# Designing a minibinder against a putative acetyltransferase from Saliniramus

The most distinctive residue of this site is an arginine in a proline-rich loop, a positive charge held among rigid, oily neighbours. The target is a putative acetyltransferase from the bacterium Saliniramus, and the sequence used may be one domain of it. The binder is a 70-residue minibinder.

Target sequence: MADARNRYAWRPMAHADLPAVFTLSKQIHPAYPERPEIARERRALAPQWCRVLAAGAELHGYLLAHPWRRGAPPALDSLIGALPDDPDCLYIHDLAIAPQRRGKGDAAAILATLKREAFARYPVIALISTGPATGFWQRHGFATRPIAQPAVLASYDPQALYMEHPRP

Starting binder sequence: MTPEEERAARARKVRQDFGDAMFELNIQAILLEDAGLKSEESRRRYREILAKIKPLSAELDRRIAEVLAS

Predicted starting complex, target first:
């Protein structure tokens, strides 16, 4: 059996990965529950931007992202229906690493890849940070920005912030 | 605790309960889709599963709107 680091790599999220993604989401994000339809929709709409940290069928992380409009993030647990015709950012809906996998550079690795690919196409990467995650995103170059509908933040938690990382 | 924090906690509980209710249905739907829906029996089961999910999703949306309006 390969060592733990060589067993897991980021790859595109397949439809068949969705049950494991649902299971991980419940384990990692119990404070931010979403219907399983949300991840299913995001993957279907933007397969290029959805990834899993996997060894075969075993998942220890996932990324859900899609093209979007700056300042208009979706509320928690919301279907978006379609991608916009004229996106001006890549929106990170969720980035999750299982606790037993943390500290191994996996989040930094996928963010480096995402920055390279997204900034080739969009001037901005955007997200909503939960209160506990704000320091992590700040260390990775994100800063708080205004949003069109601040009430959306309440769907996450009272300390949630809309954040953007501009193209260097 | 603020009213905003109380609403968030109530909304979180509602989302957890409905997510749990729909979890297995969604897994079954995914497995049927991966198998290709080749037989009439598999298509019938798939339609039945979706028919159970749809009203749960609609009720979740209604319940969240009530919590946020409270």
């Amino acid at each position: 059996m390969a060592d733990a680091r060589n067993r897991y790599a980021w790859r595109p999220m397949a439809h068949a990965d969705l049950p494991a993604v649902f299971t991980l989401s419940k384990q990692i994000h119990p404070a931010y529950p979403e219907r399983p339809e949300i991840a299913r929709e995001r993957r279907a709409l933007a397969p290029q931007w959805c990834r899993v940290l996997a060894a075969g069928a075993e998942l220890h992380g996932y990324l859900l992202a899609h093209p979007w409009r700056r300042g208009a993030p979706p509320a928690l647990d919301s279907l978006i229906g379609a991608l916009p015709d004229d996106p001006d950012c890549l929106y990170i809906h969720d980035l999750a690493i299982a606790p037993q996998r943390r500290g191994k550079g996996d989040a930094a690795a996928i963010l480096a890849t995402l920055k390279r690919e997204a900034f080739a196409r969009y001037p901005v990467i955007a997200l909503i940070s939960t209160g506990p995650a704000t320091g992590f995103w700040q260390r990775h170059g994100f800063a708080t920005r205004p949003i069109a509908q601040p009430a959306v933040l309440a769907s996450y938690d009272p300390q949630a912030l809309y954040m953007e990382h501009p193209r260097p | 605790m603020t009213p905003e924090e109380e609403r968030a906690a109530r909304a979180r509980k509602v989302r957890q309960d409905f997510g749990d209710a729909m979890f297995e249905l969604n897994i079954q739907a995914i497995l049927l889709e991966d198998a290709g829906l080749k037989s009439e029996e598999s298509r019938r089961r798939y339609r039945e599963i979706l028919a159970k999910i749809k009203p749960l999703s609609a009720e979740l949306d209604r319940r969240i709107a009530e919590v946020l309006a409270s």

The arginine is the target's Arg35. Around it lie Pro30, Pro33 and Pro36, with acidic Glu37 and Asp77 nearby. Helices add a greasy patch (Leu18, Pro19, Phe22) and two more basic residues, Lys26 and Arg40.

The binder's helix 1 covers most of this surface. Its Arg15 pairs with Asp77, its Asp20 with Lys26, and its Phe23, Ile27 and Ile30 lie over the greasy patch. Helix 2 reaches Arg35 with Leu60 and Asp61, while its Ser57 hydrogen-bonds to Glu37.

Both the structures and the effects on binding described here are computed, not measured in an experiment. Each variant is compared with the working design, the best one so far, which at first is the starting design.

## 1. D20N

D20N replaces an acidic side chain on the binder's helix 1 with its neutral amide, and the variant is predicted to diminish binding severely. In the working design, Asp20 forms a salt bridge with the target's Lys26. Asparagine is similar in size but has no charge to offer the lysine, which probably accounts for much of the loss. The model finds no reliable placement for this variant, so its new contacts cannot be read. The working design is unchanged.

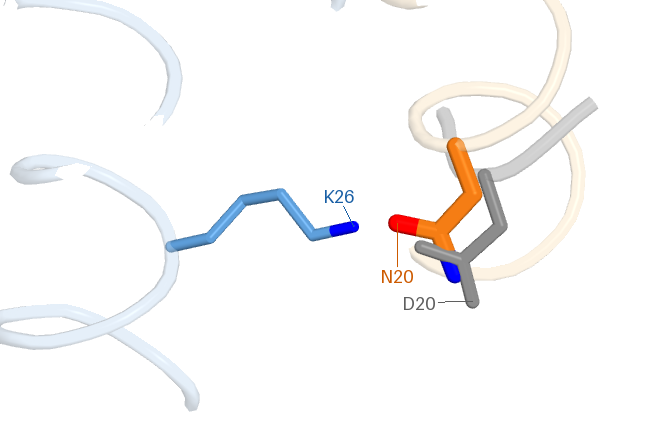
Close-up of D20N laid onto the earlier design's pose, with the old side chain in gray, the new one in orange and the target's Lys26 in blue. Throughout, dashed lines are the polar contacts of just the one model drawn; the description keeps to bonds found in a majority of the models.

## 2. R15L

R15L puts an oily side chain in place of a basic one on helix 1, and by the score the variant is far inferior. Arg15 lies against the target's Pro33, Leu76 and Asp77 and forms a salt bridge with Asp77. Leucine could still touch the proline and the leucine, but it leaves the aspartate without a partner, a likely reason for the drop. The predicted complex is too uncertain to show where Leu15 would go. Arg15 stays.

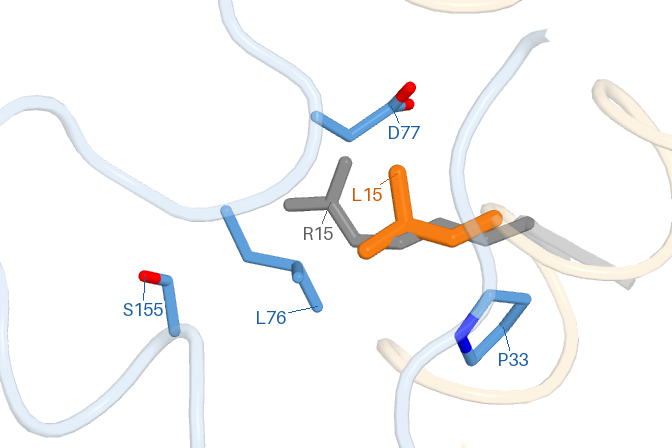
Close-up of R15L laid onto the earlier design's pose, with the target's Pro33, Leu76, Asp77 and Ser155.

## 3. R15K

R15K keeps the positive charge at the same position but changes the group that carries it, and predicted affinity is lower. The loss is plain rather than drastic. Lys15 still rests on the target's Pro33 and Asp77, but the salt bridge with Asp77 and the contact with Leu76 are gone. Elsewhere, the binder's Asp34 loses its hydrogen bond to His15 of the target. Lysine's smaller charged group may simply be a poorer match for this spot than arginine's broad one. The variant is not carried forward.

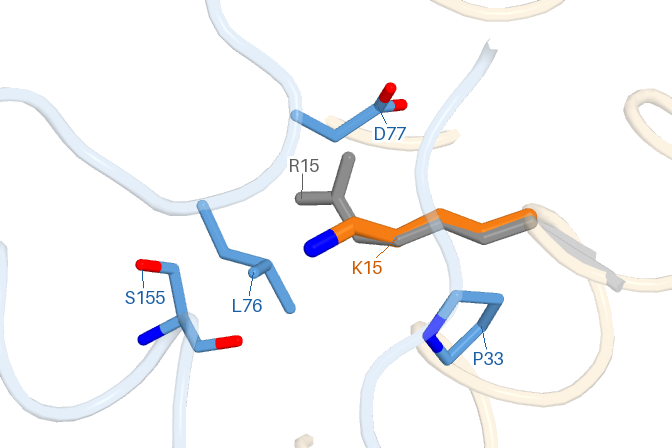
Close-up of R15K, with the target's Pro33, Leu76, Asp77 and Ser155.

## 4. R15F

R15F brings a large aromatic ring to the position facing Asp77, and the modelled interface deteriorates badly. The arginine it replaces combines packing on Pro33 and Leu76 with a salt bridge to Asp77. Phenylalanine is bulky enough to pack, but it is uncharged, so the aspartate probably goes unanswered. No dependable pose emerges, and the fate of the individual contacts is unknown. The working design keeps Arg15.

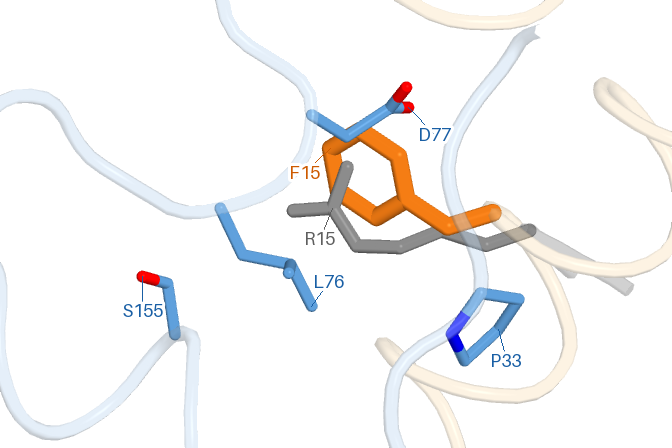
Close-up of R15F laid onto the earlier design's pose, with the target's Pro33, Leu76, Asp77 and Ser155.

## 5. I27T

I27T exchanges an oily residue in the middle of helix 1 for a smaller, more polar one, and the variant is predicted to boost binding. Ile27 packs on the target's Pro19 and Phe22, whereas Thr27 touches only Pro19. The neighbouring Phe23 also loses its contact with Lys26. The contacts therefore shrink while the prediction improves, and they do not explain the gain. One possibility is that a smaller side chain fits more easily here. I27T joins the working design.

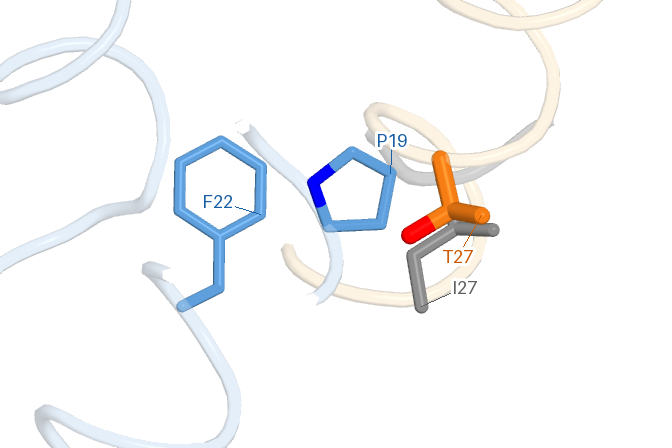
Close-up of I27T, with the target's Pro19 and Phe22.

## 6. L60W

L60W enlarges an oily side chain on helix 2, and the variant is predicted to impair binding strongly. Leu60 packs on the target's Arg35. Trp60 keeps that contact and adds Glu34 and Asp77, so a simple tally would favor it. The prediction goes the other way, perhaps because the bulky ring system is hard to accommodate between the two surfaces. The contacts alone do not settle the matter. Leu60 remains in the working design.

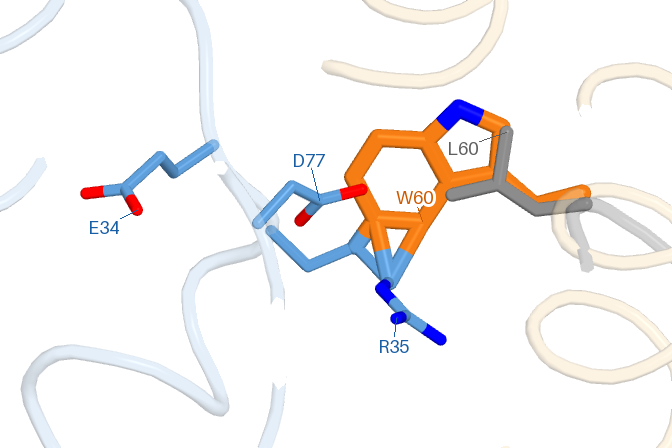
Close-up of L60W, with the target's Glu34, Arg35 and Asp77.

## 7. I53K

I53K places a positive charge where helix 2 has an oily residue, and by the score the result is much inferior. Ile53 sits at the margin of the interface, making only slight contact with the target's Glu37. An attraction between lysine and that glutamate might have been expected, but the model gives no trustworthy arrangement in which to see one. The swap from oily to charged may disturb packing within the binder itself, though the listed contacts cannot confirm this. Ile53 is retained.

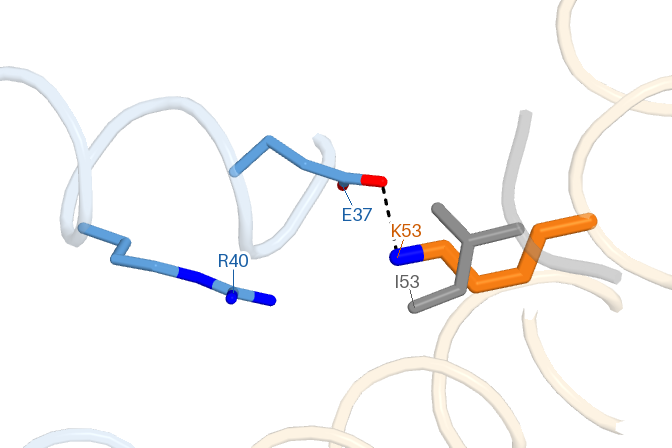
Close-up of I53K, with the target's Glu37 and Arg40.

## 8. R15M

R15M offers a long, flexible but uncharged side chain at the Asp77-facing position, and predicted affinity is far lower. In the current working design, Arg15 packs on the target's Pro33 and Asp77 and keeps its salt bridge with the latter. Methionine has length and can pack against a proline, but it cannot pair with an acid, and that missing charge is the likeliest problem. The placement of the variant is not predicted with confidence. Arg15 is kept.

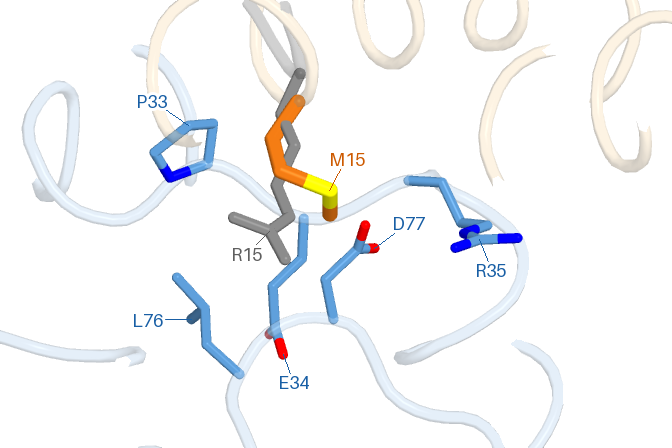
Close-up of R15M laid onto the earlier design's pose, with the target's Pro33, Glu34, Arg35, Leu76 and Asp77.

## 9. R12M

R12M removes a positive charge one helical turn before Arg15, and the modelled interface deteriorates, by a plain margin. Arg12 packs on the target's Pro33. Met12 does the same and also reaches Ala31, so no listed contact is lost. The contacts do not explain the lower ranking. The loss of charge may matter through weaker, longer-range effects, but that is only a guess. The working design still carries Arg12.

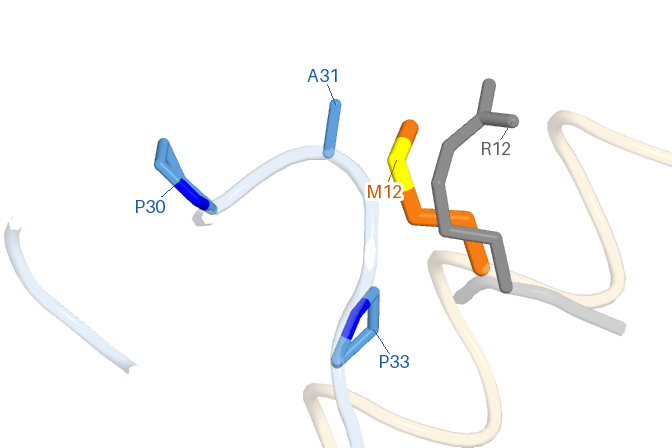
Close-up of R12M, with the target's Pro30, Ala31 and Pro33.

## 10. I30V

I30V trims an oily side chain on helix 1 by one carbon, and the variant is superior by the score. Ile30 sits in the greasy patch, touching the target's His15, Leu18, Pro19, Phe22 and Arg40, and Val30 touches the same five residues. Nearby, the binder's Phe23 regains contact with Lys26 and Asn26 now packs on Phe22. The slightly smaller side chain may let its neighbours settle closer to the target. I30V is carried forward alongside I27T.

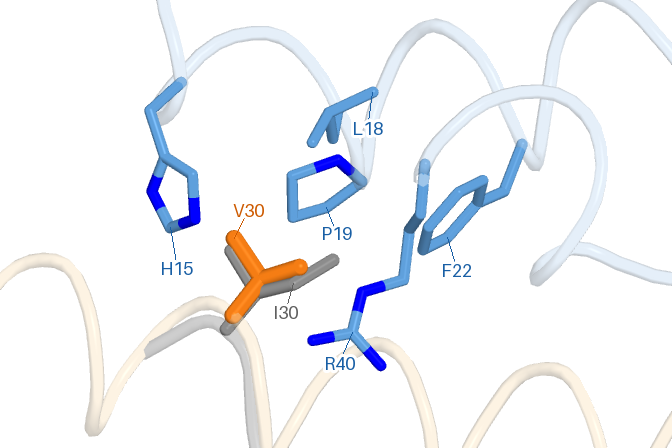
Close-up of I30V, with the target's His15, Leu18, Pro19, Phe22 and Arg40.

## 11. S57Y

S57Y turns a small polar residue on helix 2 into a large aromatic one, and the variant is predicted to diminish binding greatly. In the working design, Ser57 hydrogen-bonds to the target's Arg35. Tyrosine also has a hydroxyl, but at the end of a bulky ring, and size is the probable obstacle where a small residue fitted before. The model cannot place the variant with any certainty. Ser57 stays.

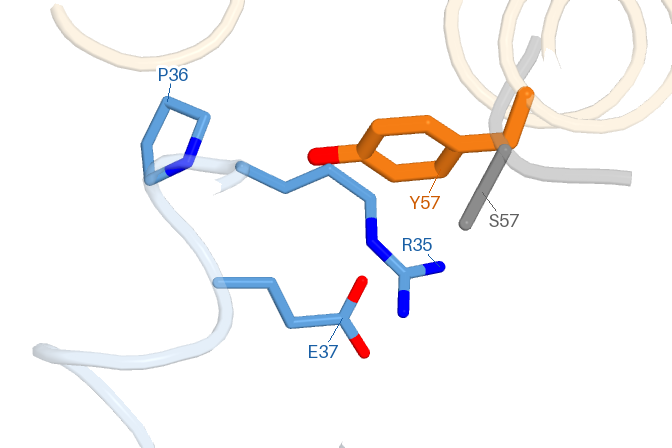
Close-up of S57Y, with the target's Arg35, Pro36 and Glu37.

## 12. N26Y

N26Y swaps a compact amide on helix 1 for a tyrosine, and the variant is predicted to impair binding to a clear extent. Asn26 hydrogen-bonds to both Glu37 and Arg40 of the target and packs on Phe22 and Pro36. Tyr26 keeps packing on Pro36 and Arg40, but both hydrogen bonds disappear. Around it, Phe23 loses Lys26, and Val30 loses Phe22 and Arg40. The larger ring probably costs the site its polar pairing and crowds its neighbours. The working design does not change.

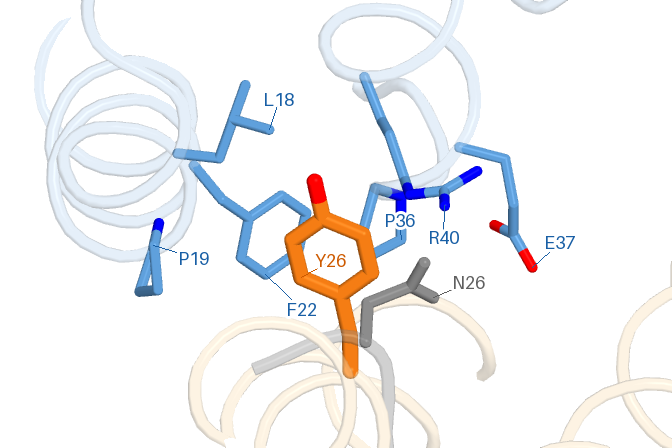
Close-up of N26Y, with the target's Leu18, Pro19, Phe22, Pro36, Glu37 and Arg40.

## 13. D61Q

D61Q neutralizes an acidic residue on helix 2, and predicted affinity falls steeply. Asp61 forms a salt bridge with the target's Arg35. Glutamine is polar and can hydrogen-bond, but it has no negative charge to balance the arginine, which plausibly explains the loss. Its actual contacts remain unknown, as the predicted pose is unreliable. Asp61 is preserved.

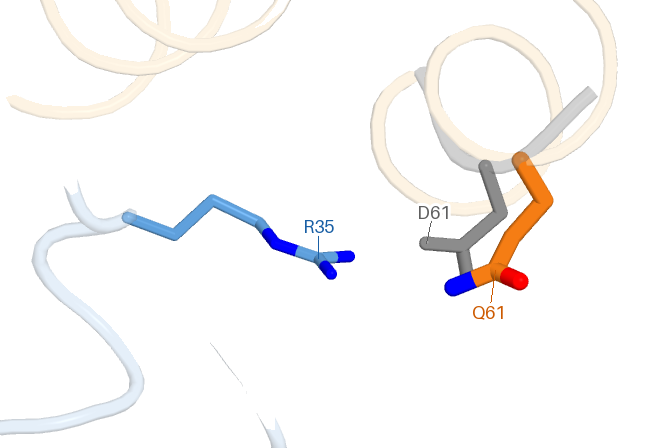
Close-up of D61Q laid onto the earlier design's pose, with the target's Arg35.

## 14. L60R

L60R introduces a positive charge next to Asp61 on helix 2, and by the score the variant is greatly inferior. The leucine it replaces packs on the target's Arg35. An arginine here brings like charge towards like, so repulsion is a reasonable suspect, even with acidic Glu37 and Asp77 in the area. The model offers no firm position for the new side chain. Leu60 holds its place.

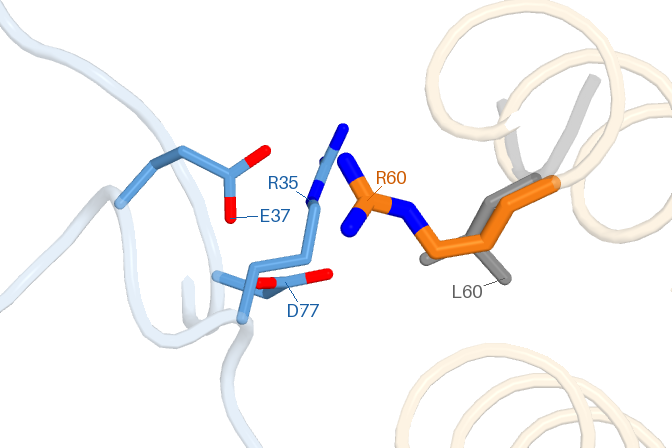
Close-up of L60R laid onto the earlier design's pose, with the target's Arg35, Glu37 and Asp77.

## 15. R15D

R15D reverses the charge at the position facing Asp77, and the modelled interface deteriorates sharply. Arg15 packs on the target's Pro33 and Asp77 and forms a salt bridge with the aspartate. Asp15 would set two negative charges near each other, so repulsion probably replaces attraction. The computed complex is too poorly defined to show how the chains respond. The working design retains Arg15.

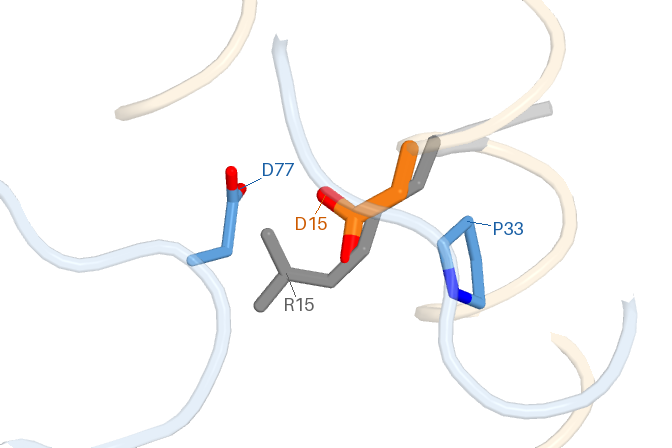
Close-up of R15D laid onto the earlier design's pose, with the target's Pro33 and Asp77.

## 16. D61Y

D61Y puts an aromatic ring where helix 2 has an acid, and the variant is predicted to impair binding severely. The salt bridge between Asp61 and the target's Arg35 is what is at stake. Tyrosine could in principle lie against an arginine, but it is neutral and cannot replace the ionic pairing, a likely cause of the drop. Again there is no pose solid enough to interpret. Asp61 remains.

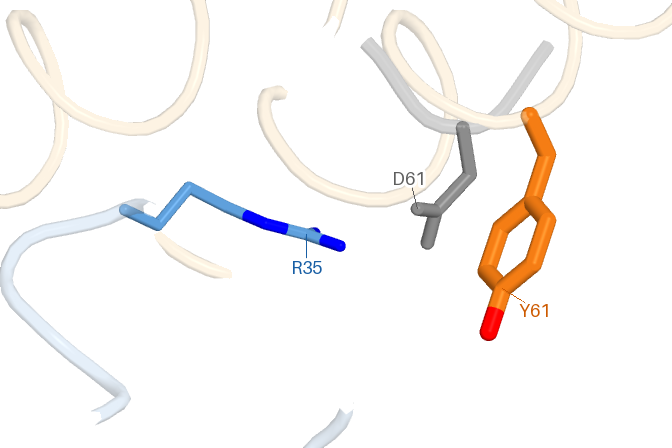
Close-up of D61Y laid onto the earlier design's pose, with the target's Arg35.

## 17. F23I

F23I replaces an aromatic ring on helix 1 with a smaller, branched oily side chain, and the modelled interface improves. Phe23 packs on the target's Phe22, Lys26 and Pro36, and Ile23 touches the same three. The one listed gain is elsewhere: the side chain of Arg12 now hydrogen-bonds to the backbone of Ser155. The smaller residue may allow a slightly better fit overall, though the contacts show this only indirectly. F23I enters the working design.

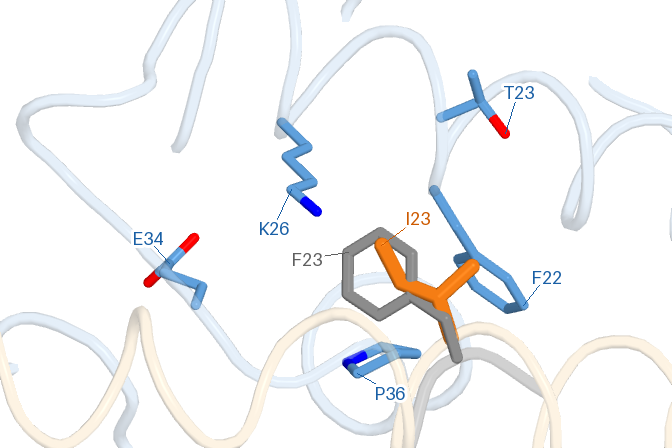
Close-up of F23I, with the target's Phe22, Thr23, Lys26, Glu34 and Pro36.

## 18. R12Y

R12Y trades a long basic side chain for an aromatic one with a hydroxyl, and predicted affinity is lower, again by a plain margin. Arg12 packs on the target's Pro33 and Leu76 and hydrogen-bonds to the backbone of Ser155 and Tyr156. Tyr12 instead packs on Pro30, Ala31 and Pro33, with a hydrogen bond to the backbone of Pro30. Asn26 gains packing on Glu37 and Arg40, but Glu5 loses Pro158 and Gln16 loses Pro33. The new contacts apparently do not make up for those given up. Arg12 stays.

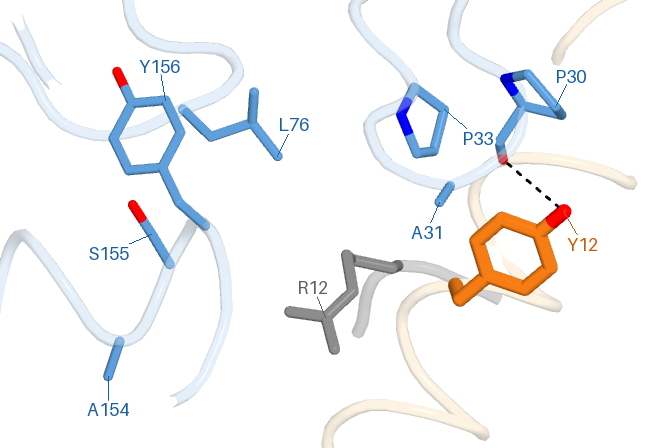
Close-up of R12Y, with the target's Pro30, Ala31, Pro33, Leu76, Ala154, Ser155 and Tyr156.

## The final design

The best design overall is the starting sequence with I27T, I30V and F23I, and it is predicted to bind far better than the start.

Final binder sequence: MTPEEERAARARKVRQDFGDAMIELNTQAVLLEDAGLKSEESRRRYREILAKIKPLSAELDRRIAEVLAS

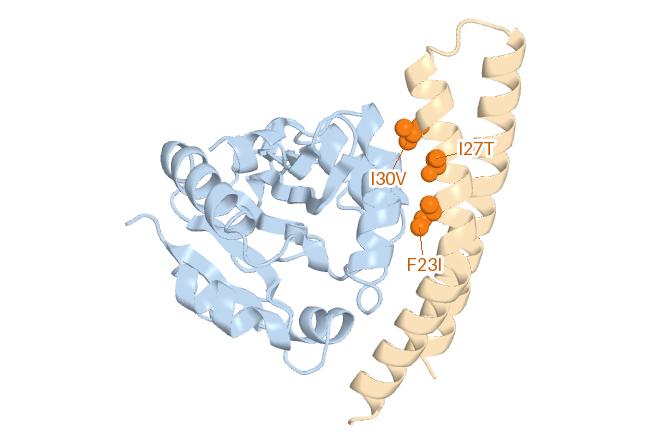
The whole final complex, with the target in pale blue, the binder in pale orange and the side chains that differ from the start as orange spheres.

## What this target wants from a binder

The predictions favor matching the target's charges first. Position 15 should be arginine, facing Asp77: the uncharged and acidic replacements all fare far worse, and even lysine falls short. Positions 20 and 61 should be acidic, facing Lys26 and Arg35. Neutral replacements lose heavily at both, although glutamate is untried at either.

Over the greasy patch, modest side chains do better than larger ones. Threonine at 27, valine at 30 and isoleucine at 23 each improve the prediction when introduced, though the contacts only partly show why.

Near Arg35 and Glu37, the model prefers small or compact residues: serine at 57, leucine at 60 and asparagine at 26. Large aromatic rings are best avoided at all three, as is a positive charge at 60. An extra contact is no guarantee of a better result, as tryptophan at 60 shows.

Arginine is the best choice tried at position 12, but the reason is less certain, because methionine loses there without giving up a listed contact. Position 53 should stay oily rather than become lysine, even at the rim. Glu5, Gln16, Met22, Glu33 and Asp34 also touch the target but are never varied, so their importance remains open.